# Reading a minibinder interface: a DUF1493 family protein from Serratia

Target sequence: MDDIDNAVFKLIQEHSPYGDKRPITKETDFRSDLRMIWEDVNDMMGEYFEKFHIEPGEYELVTYFPKQQPLRPILHLFGVAKAEPPPKLTAGMLVESAKAGRWLY

Starting binder sequence: MSEEERKKLEEDIKRLERVLNTLIEEMKEIIEIMQEAREELEKAEVEGTEKSKELVPKLIKALKELSDEFRDRVEDFKFIRARLRELKEELEKQ

A model of the two together, with the target as the first chain:
């Protein structure tokens, strides 16, 4: 694991609700694996872009952490009950974008 | 501990409290939705039309997924609550 991987994982660990009790891997999803809420992810991503000098490009947090999930309307409509889950935001995505110097996703 | 370390600890405590509150609200919502889904399942089973027969397996799947979502949140809540207690004890020792 190179120095960039370790530095990104350390930043994520500093923001994790689990602290050092849940290890970070490239597959770690900030929502389901770390239970991070959008405010905390927003703060972490701001620090991340600045610390690693990453061009944010088309990055938008709402892509990964939409503010509302309308669970009740889904049940009401049944035939269209499947709302697609938001895409995952993972530690691996942060590592790869840091290596590239710009947001890749 | 330094002033910077104490400030970080206080910020972490507030962050964990927000996470725990969010988990509680999500668990409440899951329960409400499961109750609604169970009511709709009973209606569909009694009605017995072709449309209601198509809904039964979708509602059963939704109930299983909601139950899994609830259990995952209970386990995460227990863990994060324990960590919050540890952080508060650390702050008090300083």

The target was a DUF1493 family protein from Serratia, and the binder was a 94-residue minibinder with two helices. At the outset, the binder lay across a target loop bearing Pro17, Tyr18 and Lys21, passed the target's Arg35, Ile37 and Asp40, and reached a helical stretch running from the target's Leu71 to Phe78.

All structures and binding effects here were computed rather than measured, and could be mistaken. Each trial made substitutions in the best binder so far, called the parent, and they were carried forward only where stated.

## Trial 1: Ser2Thr, Arg73Asp

Binder Ser2, in a loop, had no lasting contact with the target. Arg73, on helix 2, lay against target Arg35, one positive charge beside another. With these substitutions made, the binder was predicted to bind much less strongly.

Thr2 stayed clear, while Asp73 and binder Glu26 formed salt bridges with target Arg35. Binder Ile33 lost target Leu71. The charge pairing looked attractive, and these contacts did not explain so large a decline.

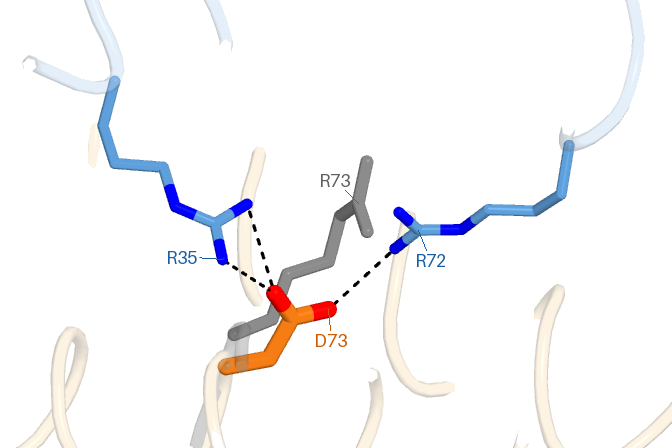
Arg73Asp with target Arg35 and Arg72; in close-ups the old side chain is gray, the new one orange and the target's residues blue. Here and below, any dashes link polar atoms that lie close in one sampled model; only those that persist from model to model count as bonds in the text.

## Trial 2: Glu29Arg, Ala62Val, Arg83Leu

Binder Glu29 grazed target Gln69 and Leu71, and Ala62 grazed target Leu75. Arg83, on helix 2, hydrogen-bonded to the backbone of target Ser16 and Pro17 and rested on Pro17 and Tyr18. Together, the substitutions badly hurt predicted binding.

Arg29 only brushed target Gln69, and Val62 made no lasting contact. Leu83 lay against target Tyr18 and Lys21, but its hydrocarbon side chain could not donate hydrogen bonds, a plausible part of the cost.

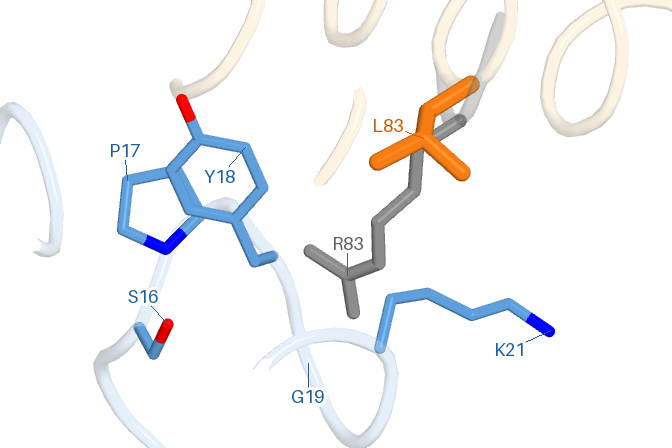
Arg83Leu with the target loop from Ser16 to Lys21.

## Trial 3: Arg15Ile, Val19Ala, Arg83Leu

On helix 1, Arg15 hydrogen-bonded to the backbone of target His15 and lay against His15 and Asp40, while Val19 covered target Pro17. Arg83 held the same target loop. For this variant, modelled association was strongly disfavored relative to the parent.

No reliable binding arrangement emerged. Removing two hydrogen-bond donors and trimming the cover over the proline may have weakened several supports at once.

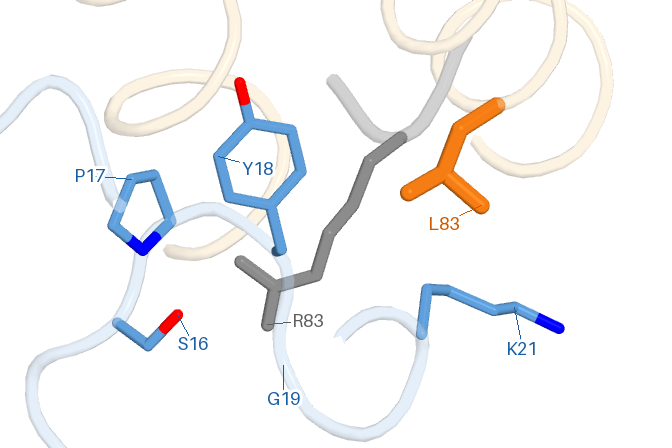
Arg83Leu near target Ser16, Pro17 and Tyr18.

## Trial 4: Asp72Glu, Phe79Ser, Ile80Tyr

All three sites were on helix 2. Asp72 skimmed target Arg35, Phe79 rested on target Tyr18 and Lys21, and Ile80 on target Pro17 and Tyr18. Predicted binding was far worse than the parent's.

The variant could not be placed with confidence. Serine removed a broad nonpolar surface and tyrosine may have crowded the loop, though neither was tested alone.

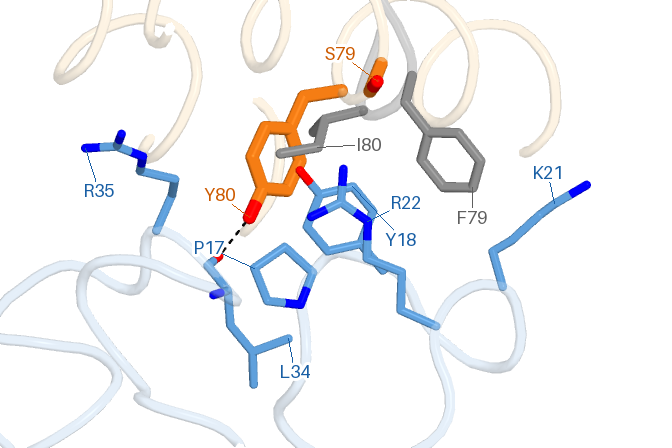
Ile80Tyr and Phe79Ser with target Pro17, Tyr18, Lys21 and Arg35.

## Trial 5: Arg83Asp, Arg85Lys

Binder Arg83 bonded to the backbone of target Ser16 and Pro17, whereas Arg85 had no regular partner on the target. The variant's modelled grip was looser than before.

Lys85 remained uninvolved. Asp83 and binder Glu86 formed salt bridges with target Lys21, which apparently did not repay the lost backbone bonds. Like leucine, aspartate lacked arginine's reach and donor groups.

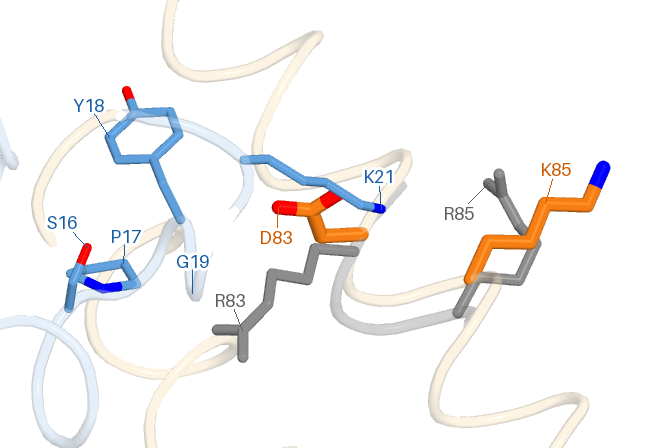
Arg83Asp and Arg85Lys with the target loop from Ser16 to Lys21.

## Trial 6: Arg18Phe, Glu29Gln

On helix 1, Arg18 lay along target Ile37 and formed a salt bridge with target Asp40. Glu29 lightly touched target Gln69 and Leu71. With both substitutions, the binder was expected to bind much less tightly.

Its position on the target was uncertain. Phenylalanine offered nonpolar surface but no charge for the aspartate, making it the likelier cause.

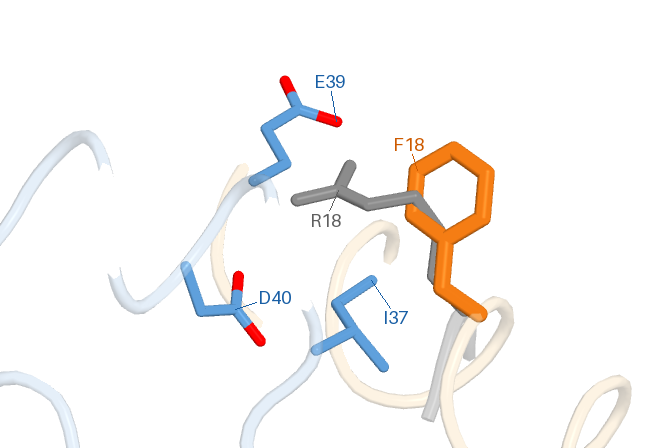
Arg18Phe with target Ile37, Glu39 and Asp40.

## Trial 7: Leu16Tyr, Phe79Ile

Binder Leu16 sat against target Pro17, and Phe79 against target Tyr18 and Lys21. If edited at both sites, the binder was predicted to bind far less strongly.

No dependable complex was obtained. Tyrosine may have been too bulky beside the proline, or isoleucine, like serine earlier, a poor replacement for the flat ring at 79.

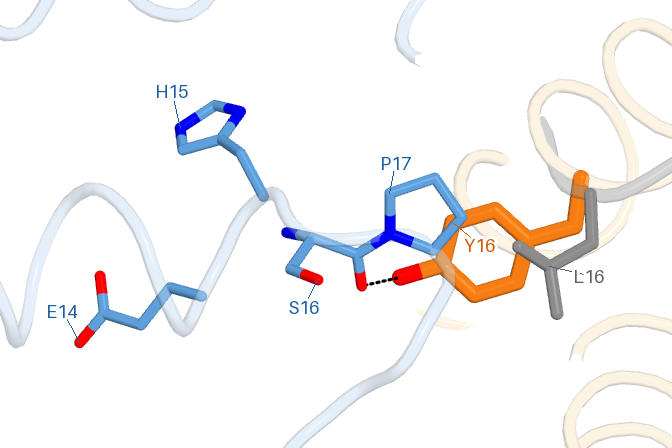
Leu16Tyr with target Glu14, His15, Ser16 and Pro17.

## Trial 8: Leu16Arg, Lys58Leu, Asp72Asn

Binder Leu16 contacted target Pro17, while Lys58 and Asp72 only brushed target Phe78 and Arg35, respectively. When evaluated together, the substitutions hurt predicted binding.

Leu58 grazed target Leu77, Asn72 still grazed target Arg35, and binder Asp76 settled against target Tyr18. Arg16 kept the proline contact and hydrogen-bonded to the backbone of target Ser16 and Pro17. Binder Arg83, however, lost its hold on target Pro17 and Tyr18, suggesting that the two arginines competed for one loop.

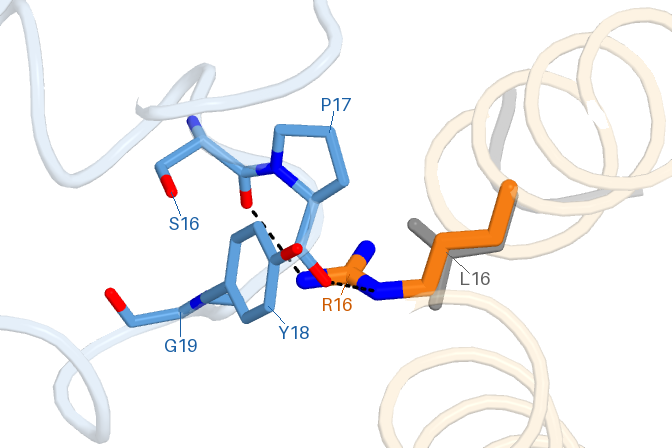
Leu16Arg with target Ser16, Pro17, Tyr18 and Gly19.

## Trial 9: Arg15Tyr, Ala37Phe, Asp76Trp

Binder Arg15 contacted target His15 and Asp40, and Ala37 skimmed target Leu75. Asp76, on helix 2, hydrogen-bonded to target Tyr18 and formed salt bridges with target Arg22 and Arg35. Modelled association was disfavored relative to the parent.

Tyr15 lay against target Pro17, Met36 and Asp40 and bonded to the target's Leu34 backbone. Phe37 reached target Leu75 and Phe78, and Trp76 spread from target Tyr18 to Arg35. Yet the original polar bonds were gone, and binder Thr22 and Arg83 lost target Ile37 and Pro17, respectively. The rings may have shifted the fit more than they improved it.

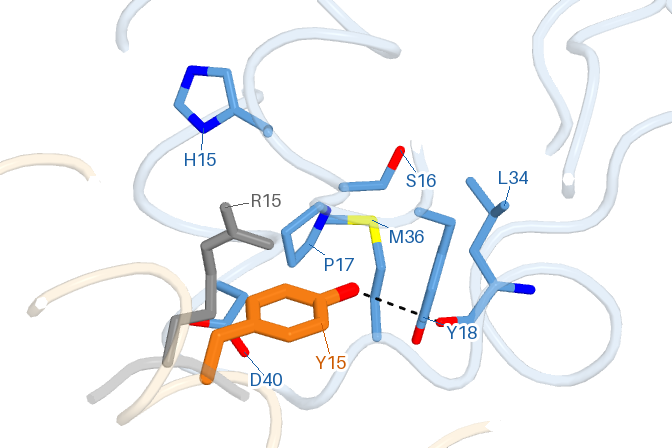
Arg15Tyr with target His15, Pro17, Leu34, Met36 and Asp40.

## Trial 10: Ile33Ala, Ala62Val, Asp76Ser

On helix 1, Ile33 rested on target Leu71, Arg72 and Leu75. On helix 2, Ala62 skimmed target Leu75, and Asp76 bonded to target Tyr18, Arg22 and Arg35. Predicted binding was better than the parent's, and this variant became the new parent.

Ala33 made no lasting contact, while Val62 met target Phe78. Ser76 hydrogen-bonded to target Tyr18 and Arg35. Binder Asp72 gained a salt bridge and Ile80 a packing contact with that arginine, and binder Arg83 reached target Gly19. Smaller side chains at 33 and 76 may have let the surfaces settle together. Ala62Val had also appeared in trial 2, so its value could have depended on context.

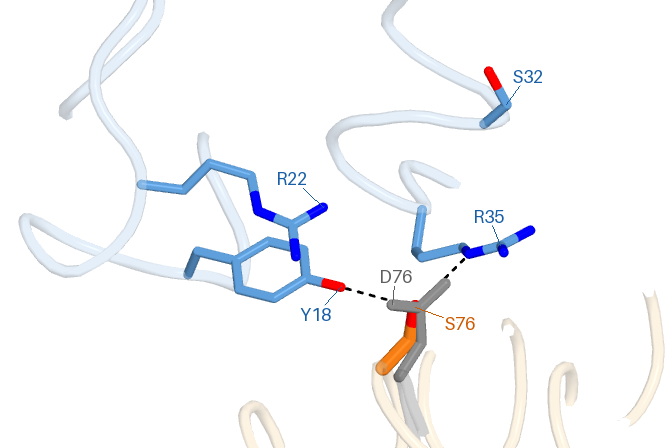
Asp76Ser with target Tyr18, Arg22, Ser32 and Arg35.

## Trial 11: Arg15Ile, Glu29Arg

In the new parent, Arg15 lay against target Asp40, and Glu29 had no persistent contact. The variant's predicted grip was much looser than before.

No trustworthy placement was found. Isoleucine removed a positive charge beside an acidic target residue, a possible cause, although the charge reversal at 29 could also have mattered.

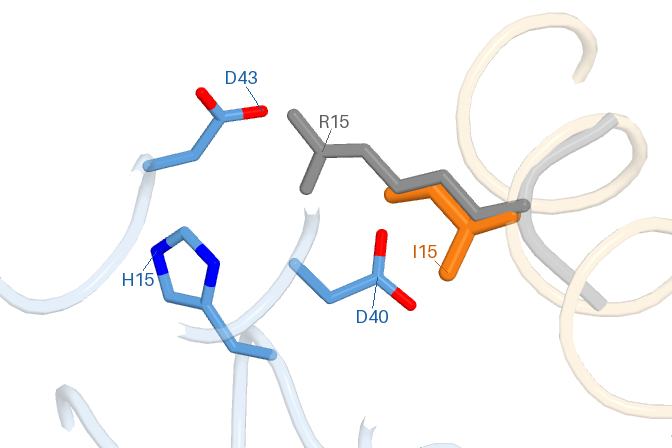
Arg15Ile with target His15, Asp40 and Asp43, the variant laid onto the earlier design's pose.

## Trial 12: Glu40Asp, Arg73Leu

Binder Glu40, on helix 1, rested on target Phe78, and Arg73 sat near the like-charged target Arg35. With these substitutions, the binder was expected to bind much less tightly.

The shorter Asp40 lost its contact. Leu73 lay against target Arg35, binder Glu69 paired with that arginine, and binder Leu66 met target Ile74. The lost reach at 40 may have contributed, and removing the apparent charge conflict again brought no overall benefit.

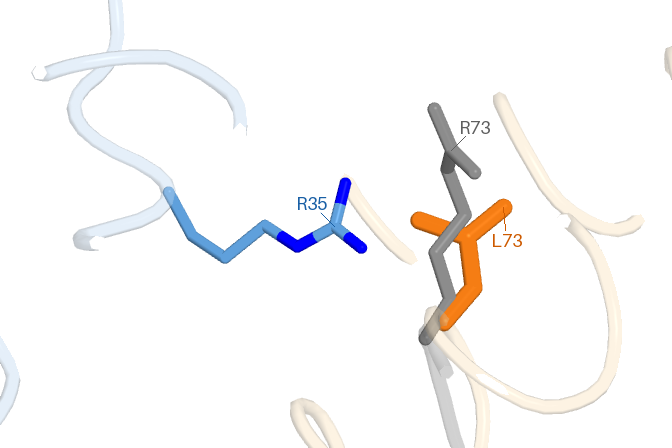
Arg73Leu with target Arg35.

## Trial 13: Arg18Trp, Ile80Phe

Binder Arg18 formed a salt bridge with target Asp40, and Ile80 nestled against target Pro17, Tyr18 and Arg35. Given both substitutions, the binder was predicted to bind far less strongly.

The modelled placement was unreliable, as it had been with earlier rings at either position. Loss of the salt bridge, crowding at 80, or both could have been responsible.

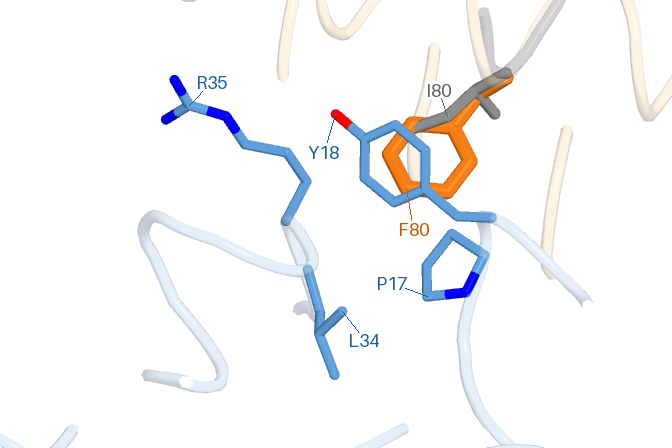
Ile80Phe with target Pro17, Tyr18, Leu34 and Arg35, the variant laid onto the earlier design's pose.

## Trial 14: Glu36His, Leu66Phe

Glu36, on helix 1, brushed target Arg72 and Ile74. Leu66, on helix 2, had no lasting target contact. Together, the substitutions helped predicted binding, and both passed into the new parent.

His36 rested on target Leu71, and Phe66 on target Pro73 and Ile74. Binder Glu26 hydrogen-bonded to target Gln68, while binder Glu29 and Val62 met target Pro70 and Pro73, respectively. Binder Glu86 lost a salt bridge with target Lys21. The rings probably helped by covering a nonpolar patch, though their shares could not be separated.

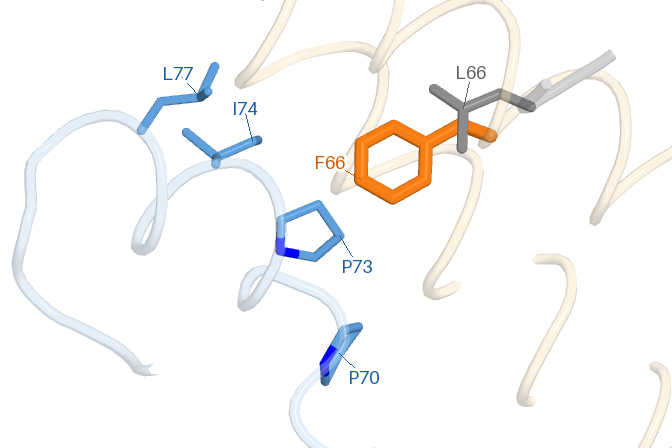
Leu66Phe with target Pro70, Pro73, Ile74 and Leu77.

## Trial 15: Glu11Lys, Phe66Leu, Arg73Asp

Binder Glu11 had no regular target partner, Phe66 covered target Pro73 and Ile74, and Arg73 sat near target Arg35. Modelled association was strongly disfavored relative to the parent.

Lys11 stayed clear, and Asp73 again paired with target Arg35. Leu66 merely grazed target Pro70, and binder Val62 lost target Leu77. This fitted a need for the larger ring at 66, although Arg73Asp confounded the comparison.

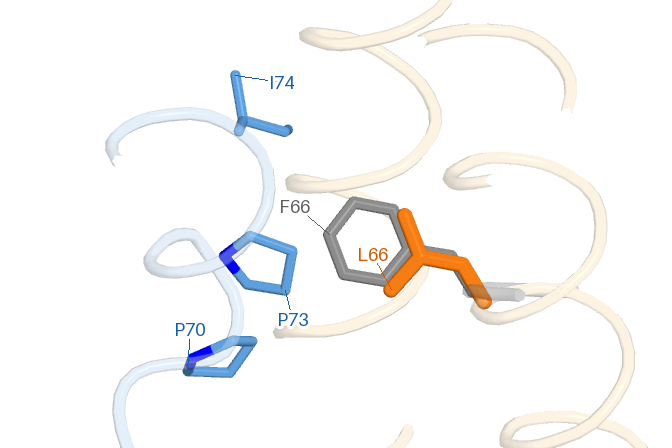
Phe66Leu with target Pro70, Pro73 and Ile74.

## Trial 16: Val62Thr, Phe66Tyr, Ser76Thr

On helix 2, Val62 rested on target Pro73 and Leu77, Phe66 covered target Pro73 and Ile74, and Ser76 hydrogen-bonded to target Tyr18 and Arg35. Predicted binding was worse than the parent's.

Tyr66 kept the ring's contacts and bonded to the target's Pro70 backbone, but the more polar Thr62 only skimmed the patch. Thr76 touched target Arg35 without serine's hydrogen bonds, and binder Ile80 lost that arginine. These losses probably outweighed the gains, which included binder Lys8 bonding to the target's Glu14 backbone and binder Arg18 meeting target Ile37.

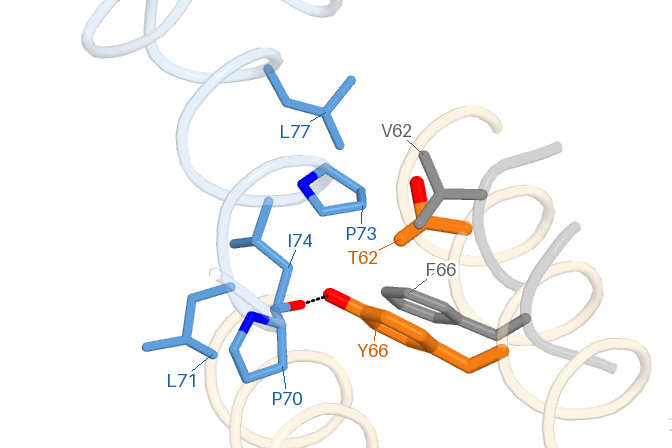
Phe66Tyr and Val62Thr with target Pro70, Pro73, Ile74 and Leu77.

## Trial 17: Arg15Ile, Arg73Asp

Binder Arg15 lay against target Asp40, and Arg73 near target Arg35. The variant's modelled grip was much looser than before.

Ile15 still touched target Asp40, and Asp73 formed its salt bridge. Binder Lys8, Arg18 and His36 gained contacts, but binder Ile80 lost target Pro17 and Arg35. Disturbed packing at 80 and the missing charge at 15 were both possible causes.

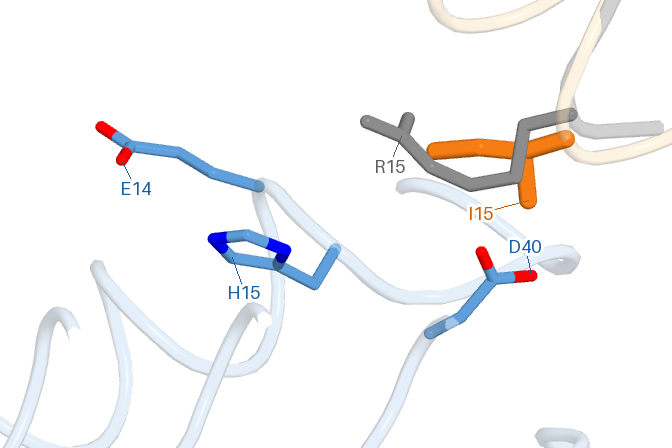
Arg15Ile with target Glu14, His15 and Asp40.

## Trial 18: Thr22Tyr, His36Ile

On helix 1, Thr22 contacted target Ile37 and His36 contacted target Leu71. With both substitutions, the binder was expected to bind about as tightly, and the parent was retained.

Tyr22 kept its contact and hydrogen-bonded to target Gln68, while Ile36 covered target Leu71 and Ile74. Both positions seemed tolerant, unless a gain at one masked a loss at the other.

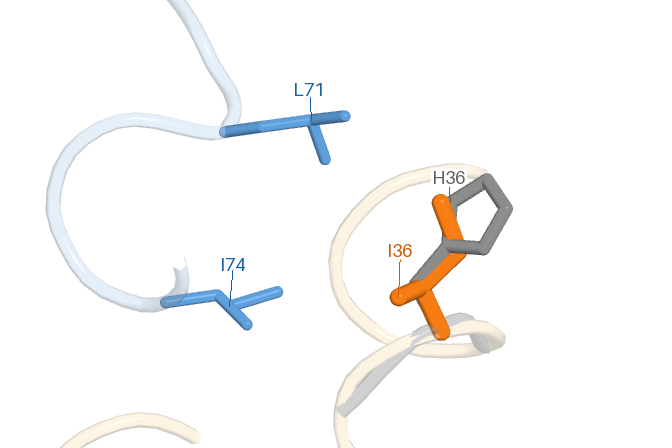
His36Ile with target Leu71 and Ile74.

## Trial 19: Arg15Ile, Leu16Gln, Glu29Arg

Binder Arg15, Leu16 and Glu29 rested on target Asp40, Pro17 and Pro70, respectively. So edited, the binder was predicted to bind less strongly.

Ile15 and Gln16 kept those contacts, and Gln16 added a bond to the target's Pro17 backbone. Binder Lys8 and Arg18 also gained contacts. Arg29, however, only brushed target Gln69 and Leu71, while binder Glu26 lost target Gln68 and His36 lost target Leu71. Loosening there may have added to the loss of charge at 15.

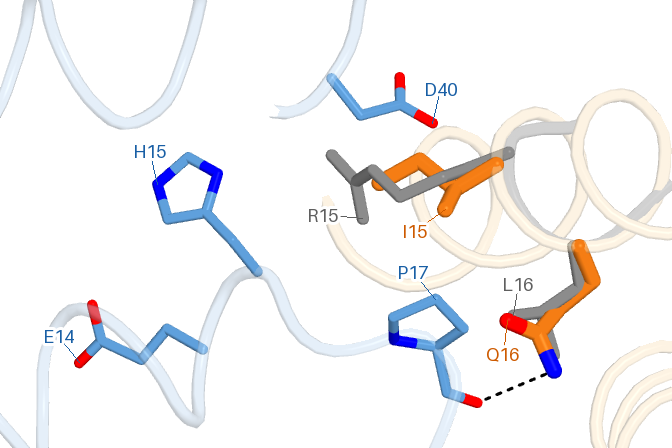
Arg15Ile and Leu16Gln with target Glu14, His15, Pro17 and Asp40.

## What the target wanted from a binder

The best design came from trial 14 and carried Ile33Ala, Glu36His, Ala62Val, Leu66Phe and Asp76Ser. It was predicted to bind better than the starting design, with a confidently modelled interface.

Final binder sequence: MSEEERKKLEEDIKRLERVLNTLIEEMKEIIEAMQHAREELEKAEVEGTEKSKELVPKLIKVLKEFSDEFRDRVESFKFIRARLRELKEELEKQ

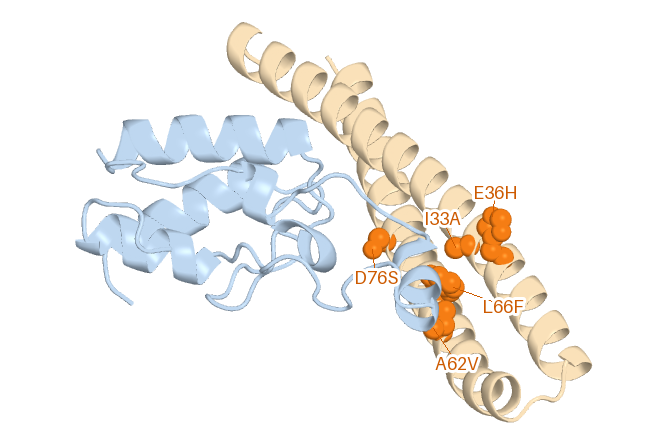
The whole final complex, with the target pale blue, the binder pale orange and the side chains that differ from the start as orange spheres.

Because substitutions always came in groups, the preference at any one position remained an inference. Around target Pro17 and Tyr18, the predictions favored aliphatic binder residues at 16, 19 and 80, an aromatic ring at 79, and Arg83 to bond with the loop backbone. Small, polar Ser76 suited the space by target Tyr18 and Arg35. Beside target Asp40, they favored the positive charges of binder Arg15 and Arg18.

On the target's nonpolar stretch from Pro70 to Phe78, they favored cover from binder Val62 and Phe66, supported by Glu29, Ala37, Glu40, Leu55, Lys58 and Leu59. A small residue at binder position 33 and either histidine or isoleucine at 36 fitted this arrangement.

The predictions disfavored variants with rings at binder positions 15, 16, 18, 76 or 80, or without the ring at 79 or the arginine at 83. Every variant that replaced binder Arg73 was also predicted to bind far worse, for reasons the contacts left unclear. A new salt bridge or hydrogen bond was a poor guide by itself, and the predictions favored extending nonpolar cover while keeping the hold on the target's Pro17 and Tyr18.